Engineer: A phenylalanine near the C-terminus marks the site on our target, a GntR-family DNA-binding transcriptional regulator from Burkholderiales.

The target reads: MLSKVKNKTLKESVTDKLRRDIVSGQLPPGTIIRDLELAERYDASTSPVREALTLLTAEGLVEMPPNRPKQVSHIDRQSASELVALFRLLTLAAYEWGAPRVDADGVRQMRAALEVIKRTAQGDDTQAFITAARAYEDVILRASGNRALRRMMIQLFSAIERVVVLWRVKGMVHPEVMEEVVCALEAGNPAAAVARCRELMDQFQRDVEALAPFL

The starting 66-residue minibinder reads: EVSLAQVEAALDILKVKVKEYEVRFKQADDGDMSDEERKELKENFAAYVSNFKEKMKSLLEELASQ

Backbone model:
């Protein structure tokens, strides 16, 4: 046999490991980050640790304030509100442009992802939930035809996922409204899909704002 | 309008905040925090707990009045 793709070339990167630890709360908001401690934690040199920190700063999971130690980003009232408002705006843009363009294969992918979301929304399998939620959104992002929008959304996903995971706010997911979005797309009604997406995003924003006094 | 779900979510936020402060206090105990930084950490935690109690009391009173 000619050489096969080696399974061990799929090893999870330092960036992926650190992202997972931050999103899951294993490294809580406000944790002071020291490069050598992370290198020991992940059995790596400091070079990939520094690269990971740069990428995760761009995703909003790490803060590098001047004259202060690096740290896992805080979740406070203002930053949570700003994050959700931006996510809402970009999600609605993705649906405005993408819903009319999604093809039948894309709608089938959204349906498959939604069924995983339904099974995992209540349970402890956070990674399966996150993976399915990303797959669901990415169909519309690809259909939107706007690569800049997709890149910005991908950079925001981790921060939004951290809020959903740490606060365990089931109401922020709303599988019944997501069902209506998929049904509208299956029926060839993109305007209805956009309207249901707006409802979903408005409710998510209200849920986050109701919790703000406790941050 | 207040629901039990809001109370439960607020308690989850408290659990996360307590874990944040536990990690930060351990990092302080492990060495490099100045006396001033340690004092600020303690004061911030006490202030957070006080504020949380006030907001939770208000939330529960409103829920009970419905």
């Amino acid at each position: 046999m000619l050489s096969k793709v080696k399974n061990k070339t799929l090893k999870e990167s330092v960036t992926d490991k650190l992202r997972r630890d931050i999103v899951s709360g294993q490294l809580p908001p406000g944790t002071i980050i020291r490069d050598l401690e992370l290198a020991e934690r992940y059995d790596a040199s400091t070079s990939p640790v520094r690269e990971a920190l740069t990428l995760l700063t761009a995703e909003g999971l790490v803060e590098m304030p001047p004259n202060r130690p690096k740290q896992v980003s805080h979740i406070d009232r203002q930053s949570a509100s700003e994050l959700v408002a931006l996510f809402r705006l970009l999600t609605l843009a993705a649906y405005e442009w993408g819903a009319p363009r999604v093809d039948a294969d894309g709608v089938r992918q959204m349906r498959a992802a939604l069924e995983v979301i339904k099974r995992t929304a209540q349970g402890d399998d956070t990674q399966a939930f996150i993976t399915a939620a990303r797959a669901y959104e990415d169909v519309i992002l690809r259909a939107s035809g706007n690569r800049a929008l997709r890149r910005m959304m991908i950079q925001l996903f981790s921060a939004i996922e951290r809020v959903v995971v740490l606060w365990r706010v089931k109401g922020m997911v709303h599988p019944e409204v997501m069902e209506e979005v998929v049904c509208a797309l299956e029926a060839g009604n993109p305007a209805a899909a956009v309207a249901r997406c707006r409802e979903l995003m408005d409710q998510f924003q209200r849920d986050v704002e109701a919790l703000a006094p406790f941050l | 309008e207040v629901s039990l779900a809001q109370v439960e979510a607020a308690l989850d936020i408290l659990k996360v905040k307590v874990k944040e402060y536990e990690v930060r206090f351990k990092q302080a105990d492990d060495g490099d925090m100045s006396d001033e930084e340690r004092k600020e950490l303690k004061e911030n935690f006490a202030a957070y707990v006080s504020n949380f109690k006030e907001k939770m009391k208000s939330l529960l009173e409103e829920l009970a009045s419905q």

Analyst: All structures and binding effects here are computed predictions, with no experimental measurements behind them.

Engineer: One binder mutant has valine in place of Ala9 and Leu59, threonine in place of Gln27, and asparagine in place of Asp32. On the target, Ala9 touches Leu211, Leu59 touches Phe214, Gln27 hydrogen-bonds to Ile32's backbone, and Asp32 grazes Arg34. Claim: it beats the start. Agree or disagree?

Analyst: Disagree; predicted binding is worse, so the start remains the running best. Val9 adds target Val169, while Thr27 loses the hydrogen bond, but no single change can be blamed.

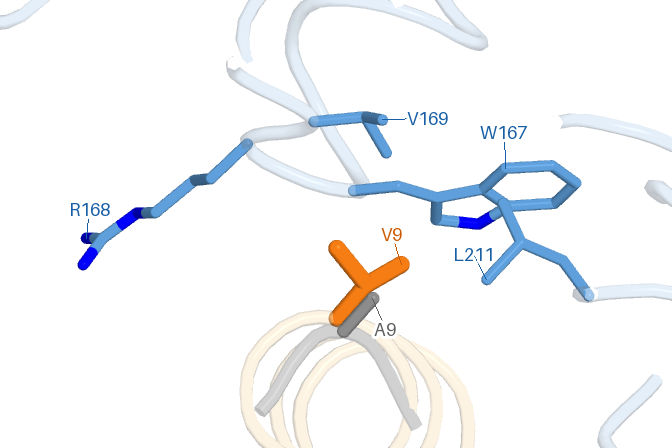
Valine (orange) in place of Ala9 (gray), with target Trp167, Arg168, Val169 and Leu211 (blue). Each close-up shows one of several predicted models, with close polar atoms joined by dashes; some don't hold up in repeat predictions, and the text doesn't count them.

Engineer: Take phenylalanine in place of Lys17 and Lys55, methionine in place of Glu20, and histidine in place of Arg24. On the target, Lys17 grazes Ile75 and Leu215, Lys55 meets Pro213 and Phe214, Glu20 meets Pro29, and Arg24 meets Gly30. Does this disrupt association?

Analyst: Yes, severely, in the prediction. No reliable pose emerges, so contacts cannot explain why.

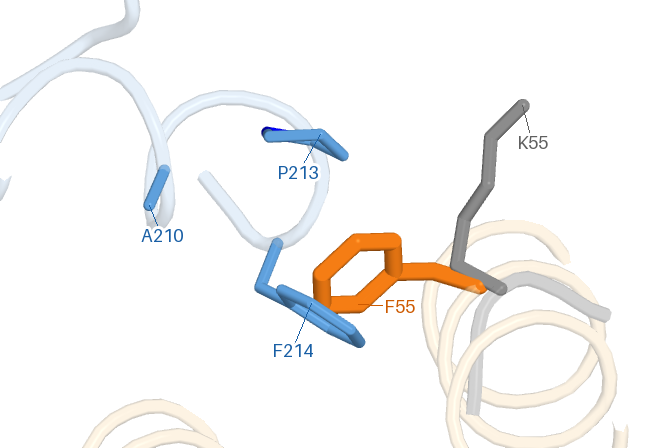
Phenylalanine in place of Lys55, overlaid on the earlier pose beside target Ala210, Pro213 and Phe214.

Engineer: Does phenylalanine in place of Met56, which rests on target Phe214 from helix 2, push affinity up or down?

Analyst: Neither, as modelled. It still meets Phe214, so either hydrophobic side chain seems to serve.

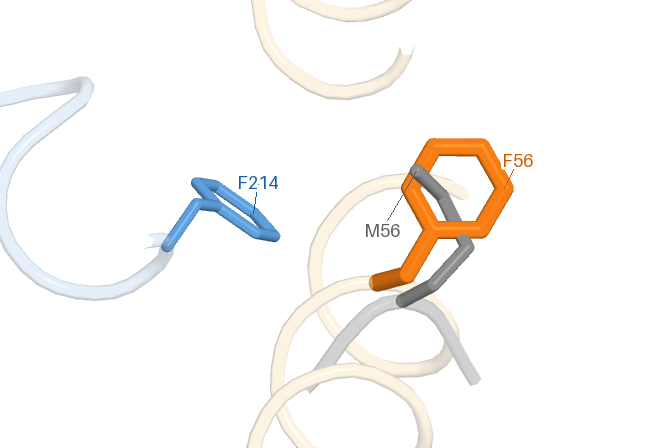
Phenylalanine in place of Met56, beside target Phe214.

Engineer: Would tryptophan in place of Asp32, a loop residue skimming target Arg34, disrupt binding?

Analyst: No, predicted binding looks undisturbed. The ring lies against target Ile32, Arg34 and Glu37, and binder Met33 reaches Ile32, without evident benefit.

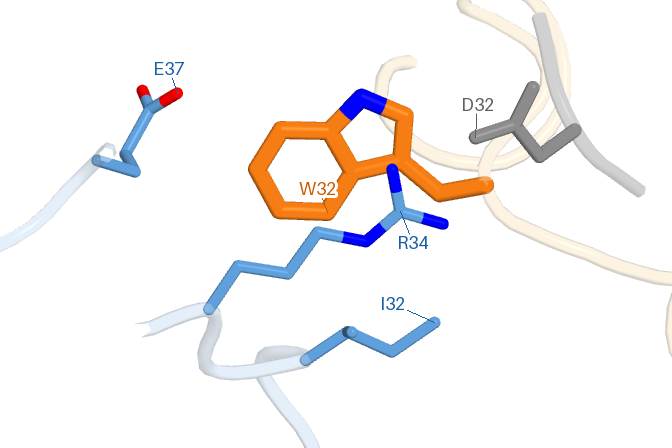
Tryptophan in place of Asp32, with target Ile32, Arg34 and Glu37.

Engineer: Classify tyrosine in place of Gln27, helix 1's hydrogen-bond partner for target Ile32: affinity-enhancing, affinity-reducing or neutral?

Analyst: Neutral, by prediction. Packing against target Ile32 and Pro69 may offset the lost bond.

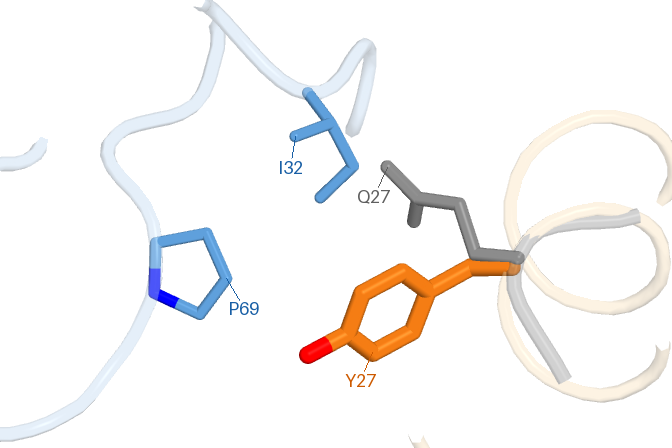
Tyrosine in place of Gln27, near target Ile32 and Pro69, with the old binder overlaid on the new pose.

Engineer: Consider tyrosine in place of Glu20 and Phe52, with arginine in place of Gln27 and Met56. Glu20 touches target Pro29, Gln27 target Ile32, and the others target Phe214. I claim it beats the running best. Agree?

Analyst: Disagree; it is predicted to bind worse. Tyr20 shifts to target Gly30 and His74, Tyr52 keeps Phe214, Arg56 only grazes it, and Arg27 has no lasting contact. Charge may suit that hydrophobic patch poorly, though no change is isolated.

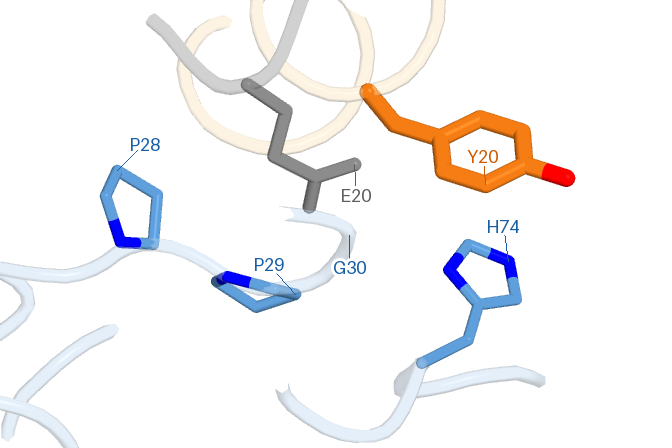
Tyrosine in place of Glu20, with target Pro28, Pro29, Gly30 and His74.

Engineer: Does glutamate in place of Asp12, salt-bridged from helix 1 to target Arg168, disrupt association?

Analyst: No, predicted association improves, and this becomes the running best. Glu12 lies against target Trp167 and Arg168; its extra methylene probably adds packing while preserving the complementary charge.

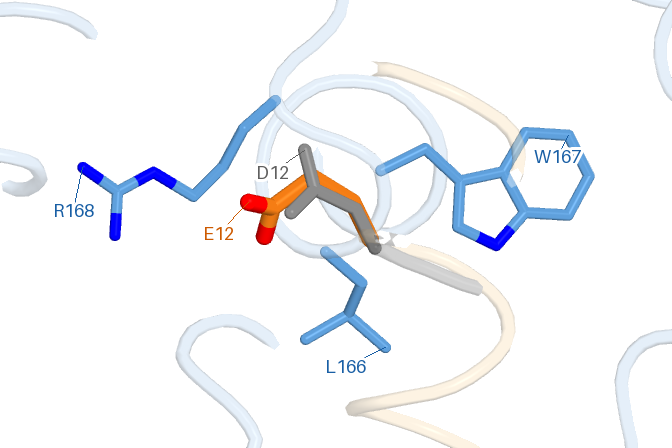
Glutamate in place of Asp12, with target Leu166, Trp167 and Arg168.

Engineer: Which way does affinity move with methionine in place of Ile13, nestled among target Trp167, Leu211, Phe214 and Leu215?

Analyst: Down, in the prediction. The neighbours are unchanged, so perhaps the stiffer, branched isoleucine fits this hydrophobic hollow better.

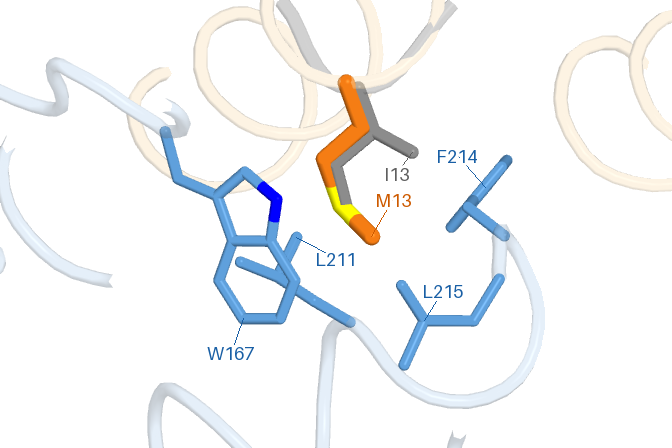
Methionine in place of Ile13, among target Trp167, Leu211, Phe214 and Leu215.

Engineer: Would histidine in place of Gln6, early in helix 1 and brushing target Ala210 and Leu211, disrupt binding?

Analyst: No, it enhances predicted binding and joins Glu12 in the running best. His6 rests against target Asp207 and hydrogen-bonds to it, apparently outweighing the loss of binder Gln27's bond to the target backbone.

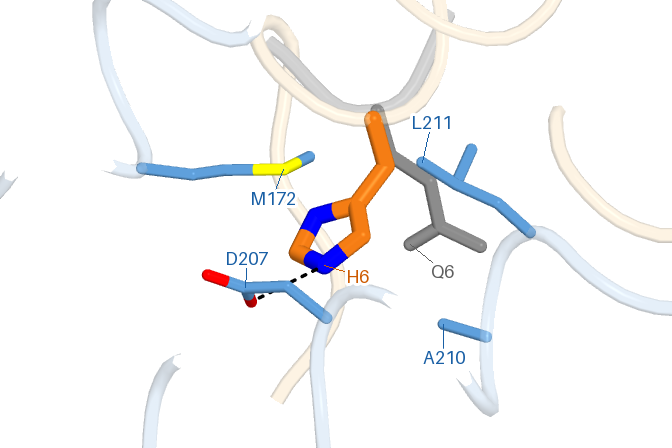
Histidine in place of Gln6, with target Met172, Asp207, Ala210 and Leu211.

Engineer: How would you classify leucine in place of Val23, which lightly touches target Pro28 and Thr31 from helix 1?

Analyst: Neutral for computed affinity. Leu23 settles on Thr31 and binder Ala5 gains target Met172, while binder Lys19 loses Pro28, possibly an even trade.

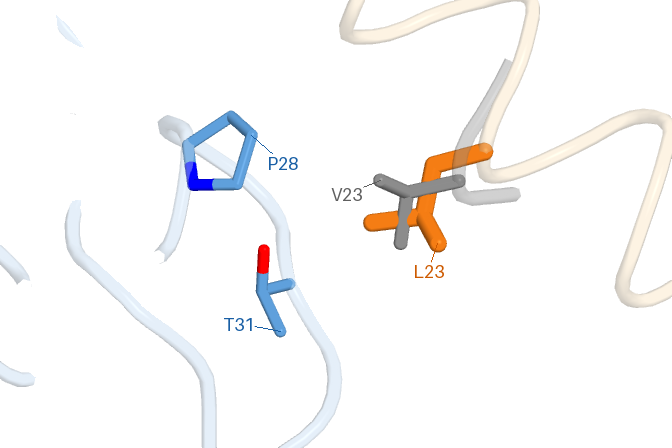
Leucine in place of Val23, near target Pro28 and Thr31.

Engineer: Claim: leucine in place of Gln27, now only grazing target Ile32, improves on the running best. Agree or disagree?

Analyst: Disagree; predicted binding is about equal. Leucine also just grazes Ile32, probably burying little surface.

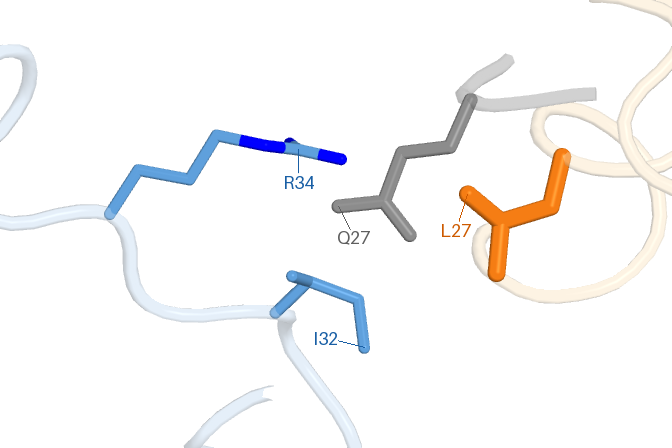
Leucine in place of Gln27, near target Ile32 and Arg34.

Engineer: Does methionine in place of Tyr48, hydrogen-bonded from helix 2 to target Phe214's backbone, disrupt association?

Analyst: Yes, predicted association is greatly weakened. Methionine makes no lasting contact and lacks the hydroxyl, suggesting that tyrosine's bond is an anchor.

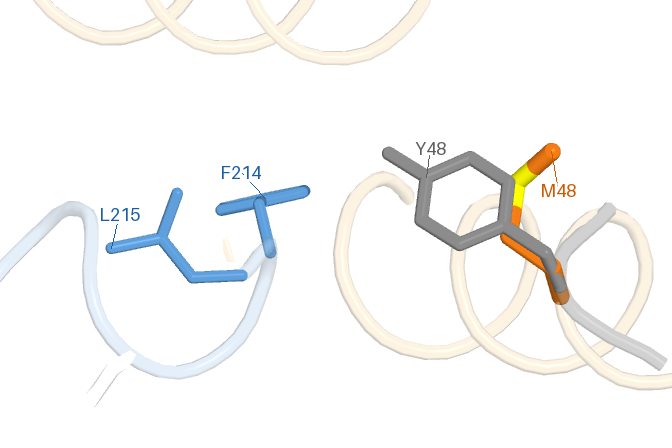
Methionine in place of Tyr48, near target Phe214 and Leu215.

Engineer: Does histidine in place of Ala9, facing target Leu211 from helix 1, raise or lower affinity?

Analyst: It lowers predicted affinity sharply, despite keeping Leu211, adding target Val169 and hydrogen-bonding to target Trp167's backbone. Space may be tight here, which would also fit the earlier valine mutant.

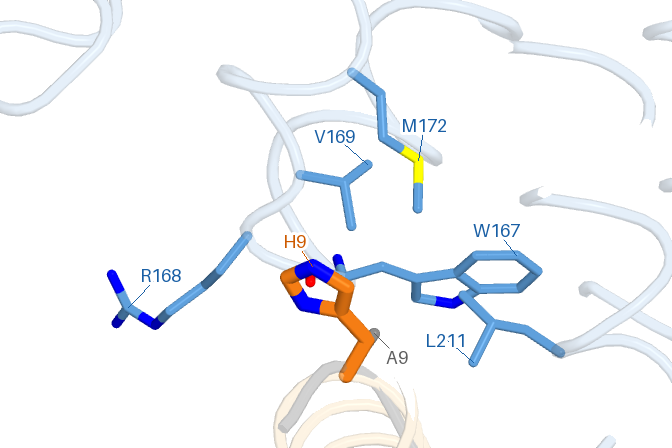
Histidine in place of Ala9, with target Trp167, Val169 and Leu211.

Engineer: Would tyrosine in place of Lys55, lying across target Pro213 and Phe214 from helix 2, disrupt binding?

Analyst: Yes, modelled binding suffers badly. Both contacts persist, so they don't explain it. A bulky ring may fit poorly; the mutant containing Phe55 also fared badly.

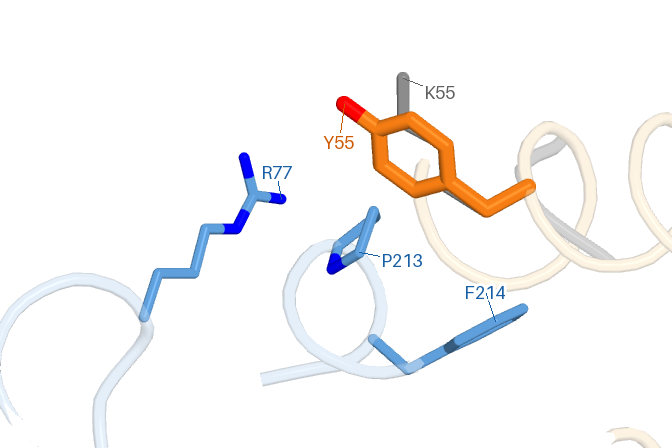
Tyrosine in place of Lys55, with target Arg77, Pro213 and Phe214.

Engineer: Classify asparagine in place of Gln27, at the fringe of target Ile32: enhancing, reducing or neutral?

Analyst: Predicted neutral. The shorter amide also skims Ile32, suggesting this position contributes little.

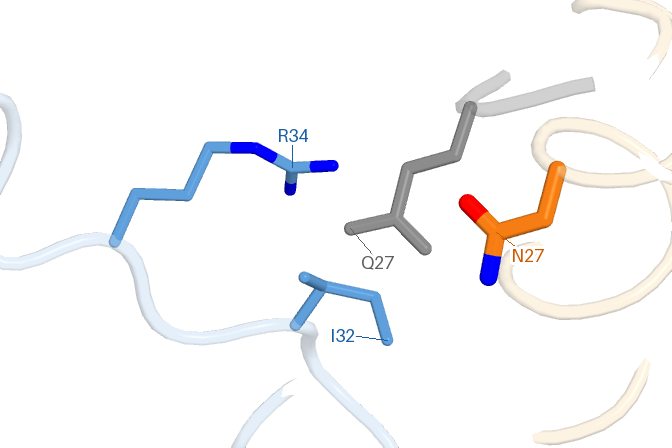
Asparagine in place of Gln27, near target Ile32 and Arg34.

Engineer: Take tyrosine in place of Asp32, tryptophan in place of Phe52, asparagine in place of Lys55, and methionine in place of Leu59. Asp32 brushes target Arg34; the others touch target Phe214, and Lys55 also Pro213. Claim: this beats the running best. Agree?

Analyst: Agree; it is predicted to bind better, and all four changes are kept. Tyr32 still only brushes Arg34, the other contacts persist, and Asn55 adds a hydrogen bond to Pro213's backbone. That bond or a closer fit around Phe214 may help, but their effects cannot be separated.

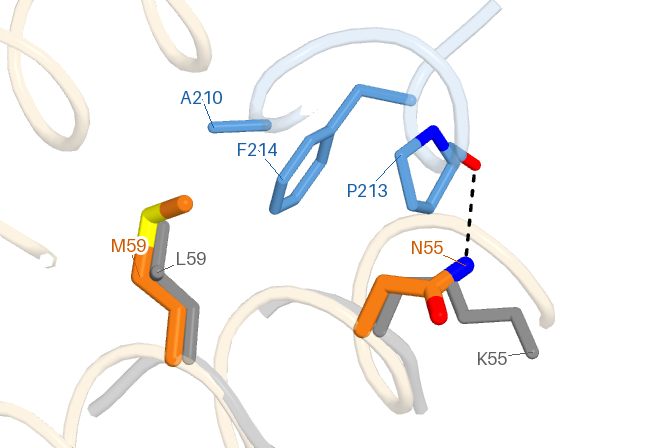
Asparagine in place of Lys55 and methionine in place of Leu59, with target Ala210, Pro213 and Phe214.

Engineer: Which design is best overall?

Analyst: That one, carrying His6, Glu12, Tyr32, Trp52, Asn55 and Met59. Its interface is confidently modelled, and its predicted binding is far better than the start's.

It reads: EVSLAHVEAALEILKVKVKEYEVRFKQADDGYMSDEERKELKENFAAYVSNWKENMKSMLEELASQ

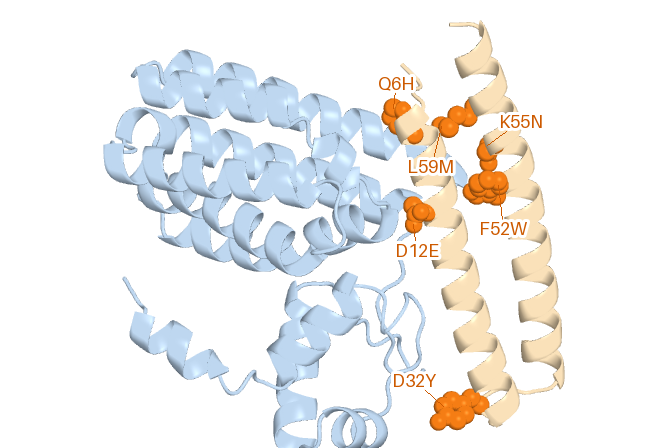
The whole final complex, target pale blue and binder pale orange, with side chains that differ from the start as orange spheres.

Engineer: What does this target want from a binder?

Analyst: The predictions favor hydrophobic side chains around target Phe214, here binder Ala10, Ile13, Trp52, Met56 and Met59. They also favor hydrogen bonds to the neighbouring backbone: binder Tyr48 to Phe214 and, less certainly, binder Asn51 and Asn55 to Pro213.

Along helix 1, they favor histidine at 6 for target Asp207, a small alanine at 9, and glutamate at 12, which in the final model touches target Trp167 and salt-bridges to Arg168. Single changes at binder positions 23, 27 and 32 bring no predicted gain. The predictions argue against bulk at 9, methionine at 13, an aromatic ring at 55, and giving up Tyr48.